User: What chemical problem does this site pose for a binder?

Reply: The site, on a DUF4440 domain-containing protein from unclassified Acidobacteriota, is a face of strands and adjoining loops where valines, methionines and tyrosines lie among charged groups. A binder has to cover nonpolar surface while accommodating those charges. All structures and outcomes here are computed, not measured, with binding judged from the interfaces of predicted complexes.

User: These are the sequences.

Target: MLTAKRAAVASTLLILGFITGLGARLPGQGKRDPTLEQLAREFAAAYTARDASKVAAFYADRAVVMPPDMPMVQGRENIEAYYLQGFAQSEGTLRLQPMESVIAGSSAYEAGTSSLVSVRGTGESAGKYVVVYERVRNEWKIVYDIFNNDPPVSR

Starting minibinder, 66 residues: MSKSFLRKLQDFNIIIIEENPEIDGDNKEVSLKLKEEKVIVDGKEKTKYIVTIKFEKGPIRIEAIQ

Predicted starting complex, target first:
Amino acid sequence: MLTAKRAAVASTLLILGFITGLGARLPGQGKRDPTLEQLAREFAAAYTARDASKVAAFYADRAVVMPPDMPMVQGRENIEAYYLQGFAQSEGTLRLQPMESVIAGSSAYEAGTSSLVSVRGTGESAGKYVVVYERVRNEWKIVYDIFNNDPPVSR
Amino acid sequence: MSKSFLRKLQDFNIIIIEENPEIDGDNKEVSLKLKEEKVIVDGKEKTKYIVTIKFEKGPIRIEAIQ
């Protein structure tokens, strides 16, 4: 019998995935919206799959992406090209950790941390992001996307 | 007072400024603006982005240096 499986729970970190209900305690501020959290998970999955078309579909037609150390990328078509080019030069699993969101009428923002864990066995990139959403035809679409990387993590 | 989200994020200085603690999910957005400014960081020219989401009860401002 194969009993060598440890149920070793490195997922103790997942218990901490209930990142303090800090924002959930304040009326209308710091609320986490399950829909926005689900969108972040879906975005991260599309990014990890390197599906530039699906990633671009999260953005509004006239959205703006503001990457570090380069000019802004304007419009869904250019954003798709931006991701397609980036995907040819990278690999790994994108993880997004929403920390705060605010929804007000047809607008919202979400701030959090990100990481890209390389499968080629070496690097982990960590960063921060803020995305601004607007509701378009009853769907949340990204209008502004600001992100950047932390300094390299010492190993 | 609602939680202040004034956090200085390392390296990119992403700062979220909520100037009206009564902002909640019932606020209506009045405007959404993006501005950019050139700044010098460690001798390099960088772009500071300023996103303002103006609600009826007051703005949220997001600043980032890229």

With that binder as the reference, what do the mutations F5D, Q10I and I23E do?

Reply: Predicted affinity is about the same. In the first helix, F5 and Q10 only graze the target's E100 and K128, and loop residue I23 has no lasting contact. The new design cannot be placed confidently, so its contacts are unknown.

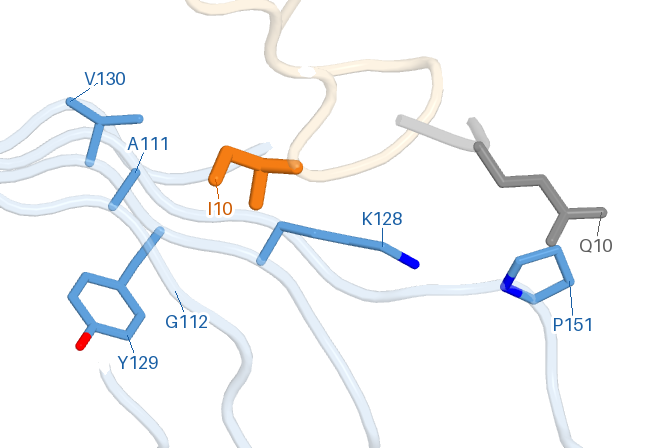
Q10I near target K128 and V130, with the old side chain gray, the new one orange and target residues blue. The close-ups each come from a single predicted structure, whose polar contacts are dashed; only those that persist from model to model count as bonds in the text.

User: What about E22L with L32F?

Reply: Predicted binding hardly changes. Loop position 22 stays off the target. On the second strand, L32 lies against target V132, E134, V143 and Y144. The larger phenylalanine keeps these and adds S107 in a shifted pose, with no evident benefit.

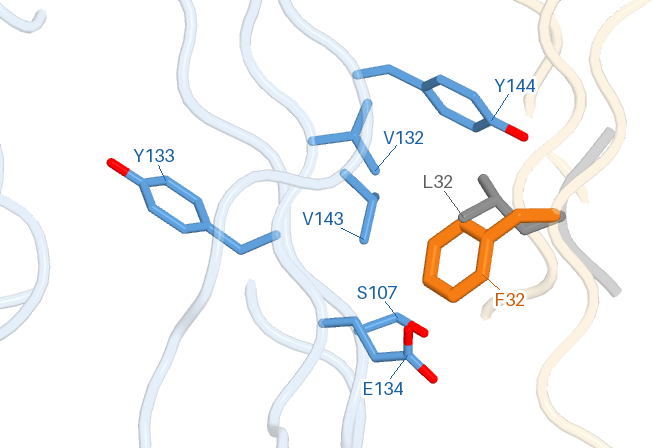
L32F among target S107, V132, E134, V143 and Y144.

User: And I16Y with I60D?

Reply: Predicted affinity falls, and the pose is uncertain. Both isoleucines, on the first and fourth strands, rest on the target's Y109. A bulkier ring or a carboxylate may suit that aromatic surface poorly, but either mutation could be responsible.

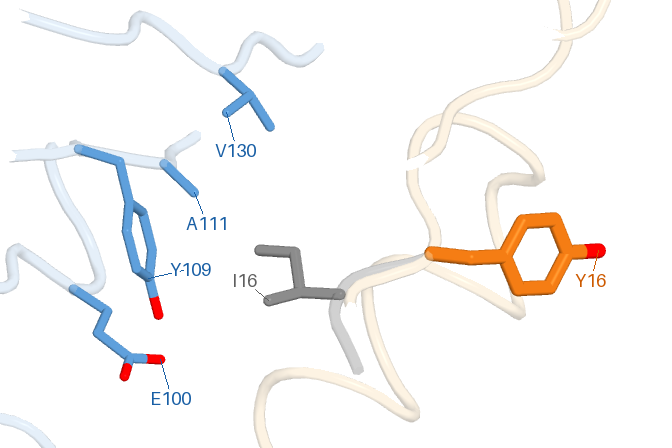
I16Y beside target Y109 and V130.

User: What happens with Q66E?

Reply: It is predicted to diminish binding. The C-terminal Q66 hydrogen-bonds to target N148 and the backbone of M66 and F147, and leans on P68. Glutamate gives no reliable pose. It trades a hydrogen-bond donor for negative charge near the target's D69, plausibly causing repulsion.

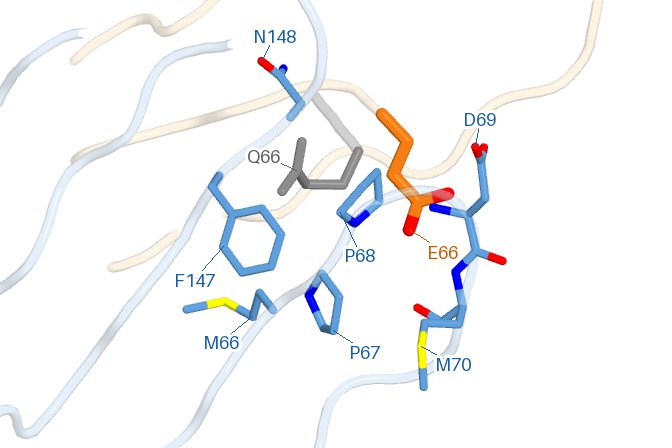
Q66E near target M66, P68, D69, F147 and N148.

User: How does P21S fare?

Reply: Predicted affinity holds level. The pose moves, but neither proline nor serine in this loop keeps contact with the target.

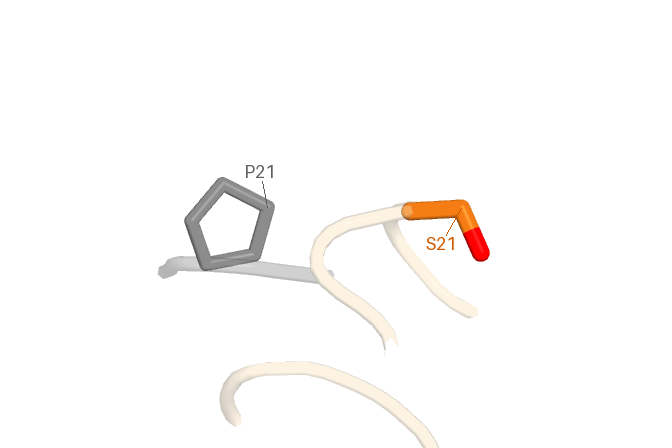
P21S, with no target residue close enough to draw.

User: And N27D?

Reply: There is no clear predicted gain or loss. Loop residue N27 makes a backbone hydrogen bond with the target's G105, which aspartate only brushes. That bond appears dispensable.

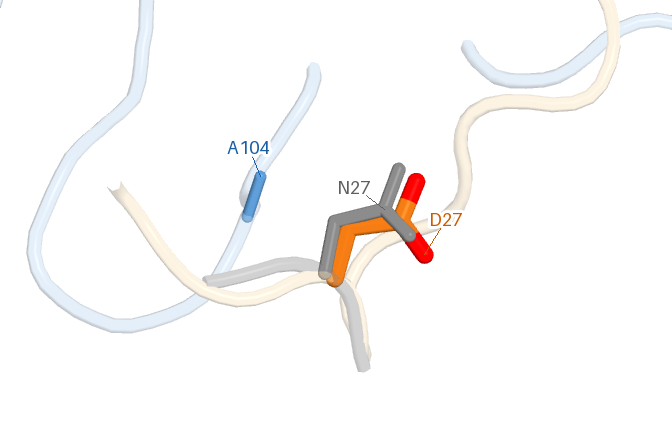
N27D near target A104.

User: What does I23Q do?

Reply: Predicted binding stays much as it was. The loop isoleucine has no stable contact to lose, and the pose is too uncertain to say what the polar glutamine meets.

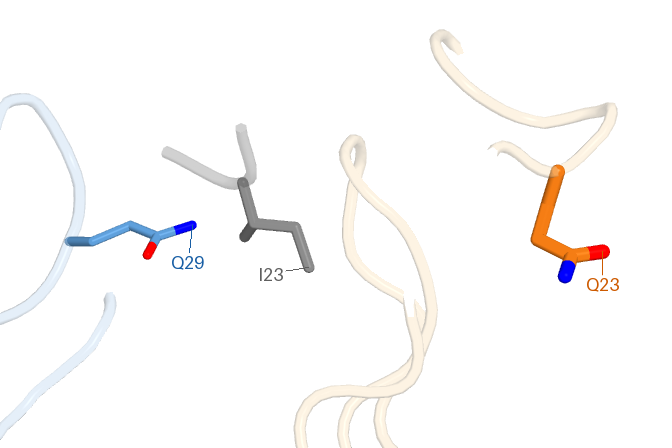
I23Q near target Q29.

User: Take D11T, I23Y and N27A together.

Reply: They leave predicted affinity roughly unchanged. In the reference, helix residue D11 skims the target's D150, I23 has no steady partner, and N27 bonds to target G105. Without a trustworthy pose, the replacements' contacts are unknown.

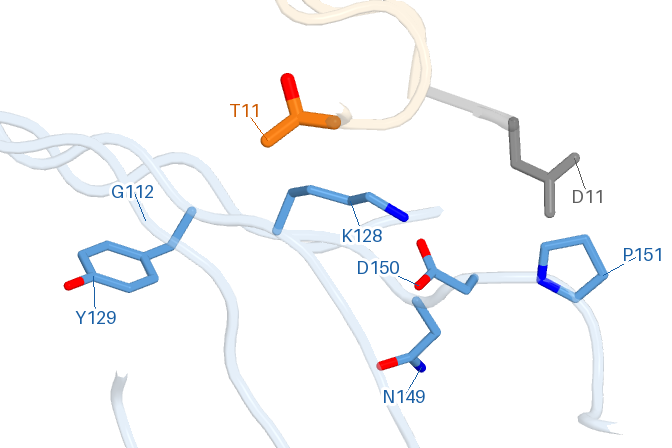
D11T near target K128, D150 and P151.

User: What about F5W, D24E and E36P?

Reply: This design is predicted to bind about as tightly as the reference. The pose shifts, letting W5 settle on target E100, which F5 only grazed. Loop position 24 newly reaches target K31 and V102, while strand position 36 still just brushes M72. Binder F12 also meets target D150, but these additions bring no net benefit.

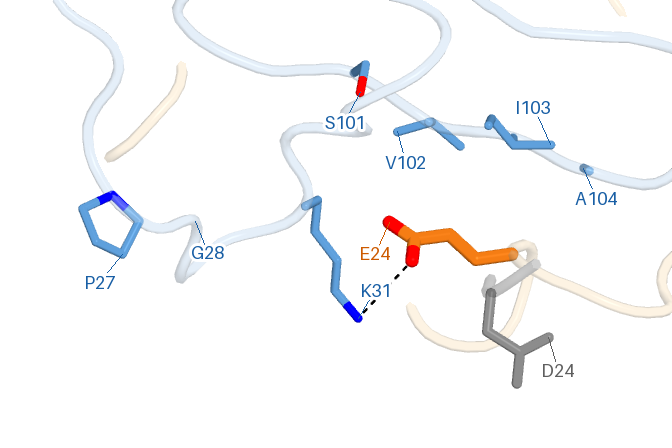
D24E near target K31 and V102.

User: And F12S?

Reply: Predicted affinity rises. The helix phenylalanine has only glancing contact with target N148 and D150, whereas serine sits against K128. A small polar side chain probably fits this polar edge better than a large ring. This design becomes the reference.

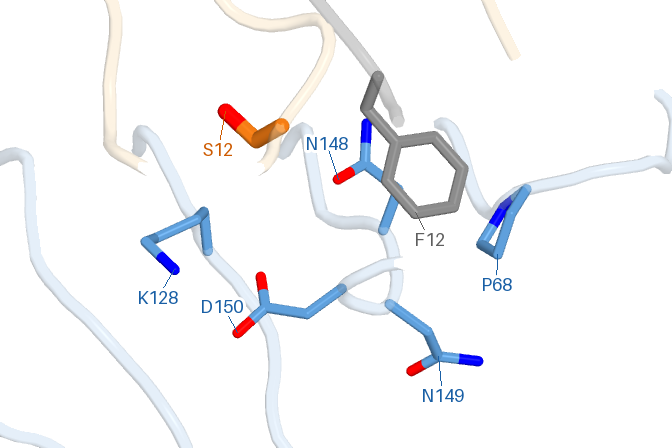
F12S among target K128, N148 and D150.

User: What does K8S do?

Reply: It gives a predicted gain and is carried forward. In the helix, K8 has no steady contact, and serine lightly touches the target's K128. Removing a positive charge near that lysine may help. The pose also shifts: binder M1 gains target E100 and F55 gains V102, while I14 loses its packing on K128.

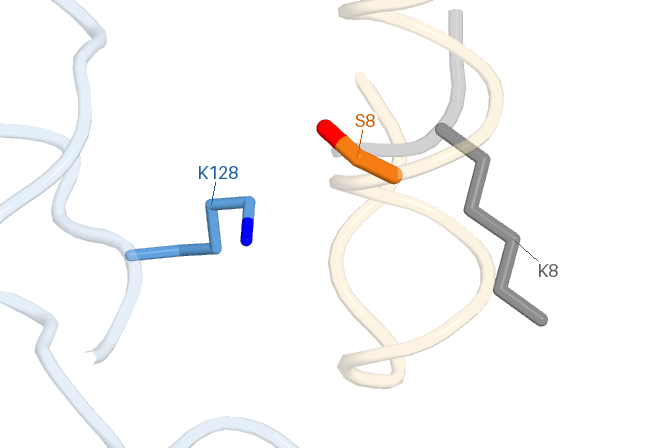
K8S near target K128.

User: How do K46R, F55H and A64I fare?

Reply: Predicted affinity is far lower. On the third strand, K46 forms a salt bridge with target D69, which arginine fails to keep despite its charge. F55 spans target V102, A104, S107, A108 and Y109, but the more polar histidine retains only A104. Position 64 stays on target I146.

In the shifted pose, binder I62 gains target Y109, but M1 leaves E100 and S12 loses K128 and a backbone hydrogen bond to N148. The lost salt bridge and ring packing are likely causes, though no mutation is isolated.

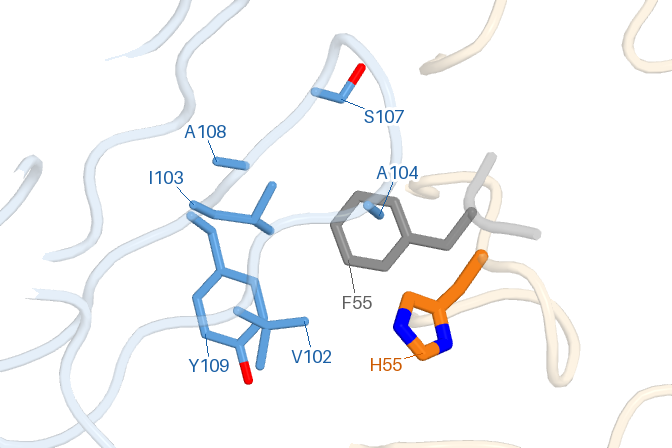
F55H beside target V102, A104, S107 and Y109.

User: What about S4E, D24Y and K33D?

Reply: They are predicted to boost binding, and all three enter the reference. Helix position 4 stays off the target, and strand position 33 still skims its Y144. Unlike D24, tyrosine lies on target V102. Binder E18 gains a hydrogen bond to target Y109, while F55 gives up V102, S107 and Y109. A ring may cover the valine better than the glutamate tried earlier, but the credit belongs to the trio.

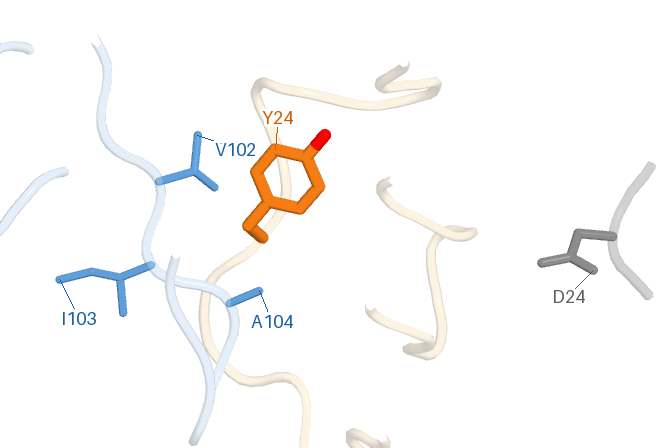
D24Y near target V102 and A104.

User: And M1R with L32T?

Reply: Predicted affinity barely moves. Arginine loses M1's contact with target E100, but binder S2 hydrogen-bonds there instead. Threonine exchanges L32's broad packing for contact and a hydrogen bond with target E134, and binder Q66 loses target P67. The polar gains may offset the lost packing.

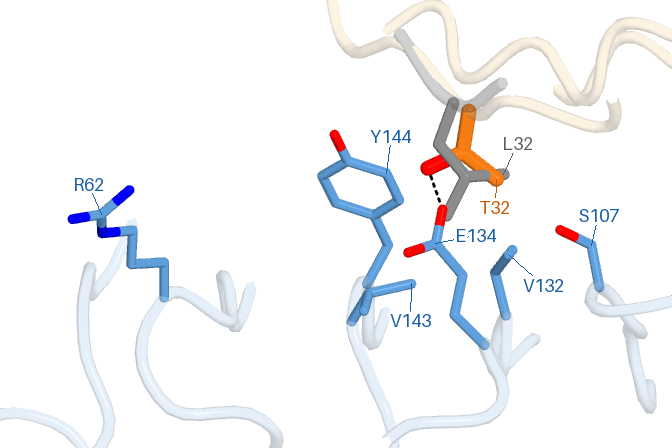
L32T near target V132, E134, V143 and Y144.

User: What do I14Q, D33S and Q66E do?

Reply: The result is a large predicted loss, with no dependable pose. Strand residue I14 lightly touches target K128, V130, I146 and N148, and D33 brushes Y144. Q66 has its earlier hydrogen bonds plus a backbone one with target D69. Q66E is unfavorable alone, so it probably contributes, and a polar residue at 14 might add to the cost.

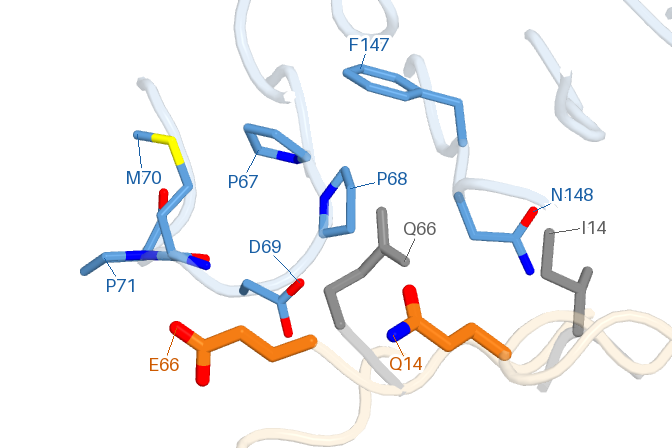
Q66E and I14Q, with target P68, D69, F147 and N148.

User: How about I23L with P59S?

Reply: Predicted affinity is higher, making this the reference. Neither loop position 23 nor strand position 59 has steady target contact, before or after. Binder E29 and F55 regain target S107, with E29 close to the like-charged E134, while L32 loses target V132 and I53 loses Y109. These contacts do not explain the gain.

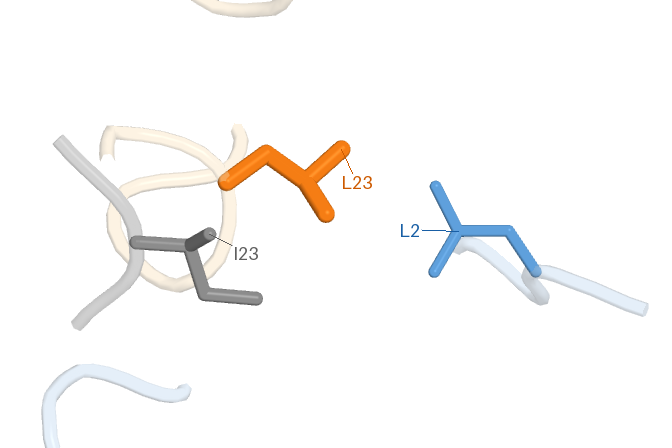
I23L near target L2.

User: And D33E, Y49W and Q66L?

Reply: Predicted binding is comparable, so the reference stays. Position 33 still grazes target Y144, and tryptophan, like Y49, rests on target M66 and M72. Leucine loses Q66's hydrogen bonds but lies against target M66 and N148.

As the pose shifts, binder S12 bonds to target N149 and D150, and D11 reaches P151. Binder L34 and E36 lose target M72, and F55 loses S107. Q66's bonds thus seem replaceable here, which points to charge as glutamate's problem.

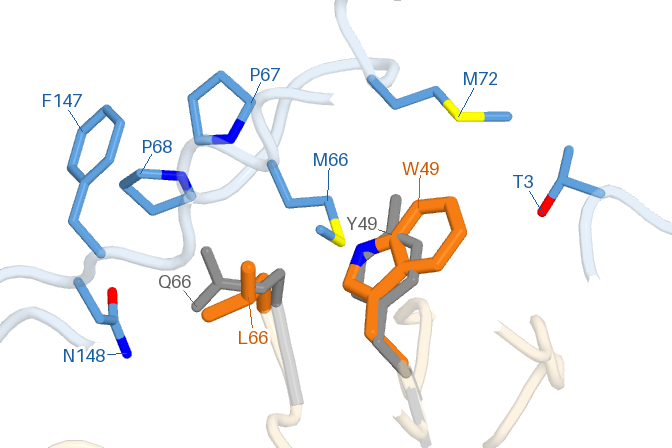
Q66L and Y49W near target M66, P68, M72 and N148.

User: Which design is best overall?

Reply: The one carrying S4E, K8S, F12S, I23L, D24Y, K33D and P59S. It is predicted to bind far more tightly than the start, with a confidently modelled interface.

Final sequence: MSKEFLRSLQDSNIIIIEENPELYGDNKEVSLDLKEEKVIVDGKEKTKYIVTIKFEKGSIRIEAIQ

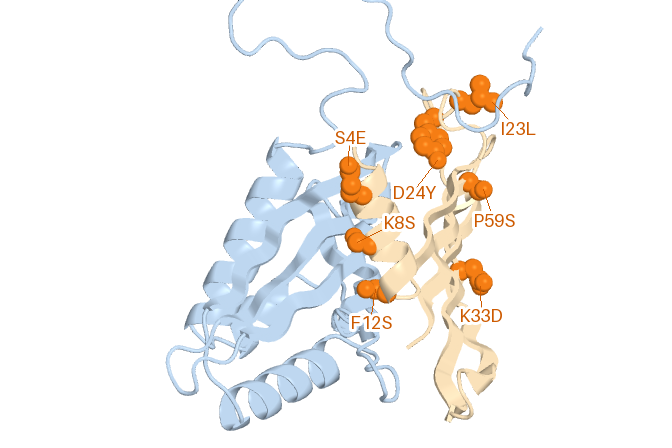
The final complex, with the target pale blue, the binder pale orange and changed side chains as orange spheres.

User: What does this target want from a binder?

Reply: The predictions favor nonpolar strand residues over the target's face: binder I16, I60 and I62 on Y109 and V130, L34 and V51 on Y144, and an aromatic at 49 on the methionines. Binder F55 and Y24 cover the patch around target A104, while position 32 tolerates leucine, phenylalanine or threonine.

In the binder's helix, the predictions favor small serines at 8 and 12 near target K128, with F5 and L9 packing alongside. They also favor keeping K46 paired with target D69, and an uncharged residue at 66.

The clearest thing to avoid is glutamate at 66. I16Y with I60D, and K46R with F55H and A64I, are also predicted to weaken binding, though only as groups.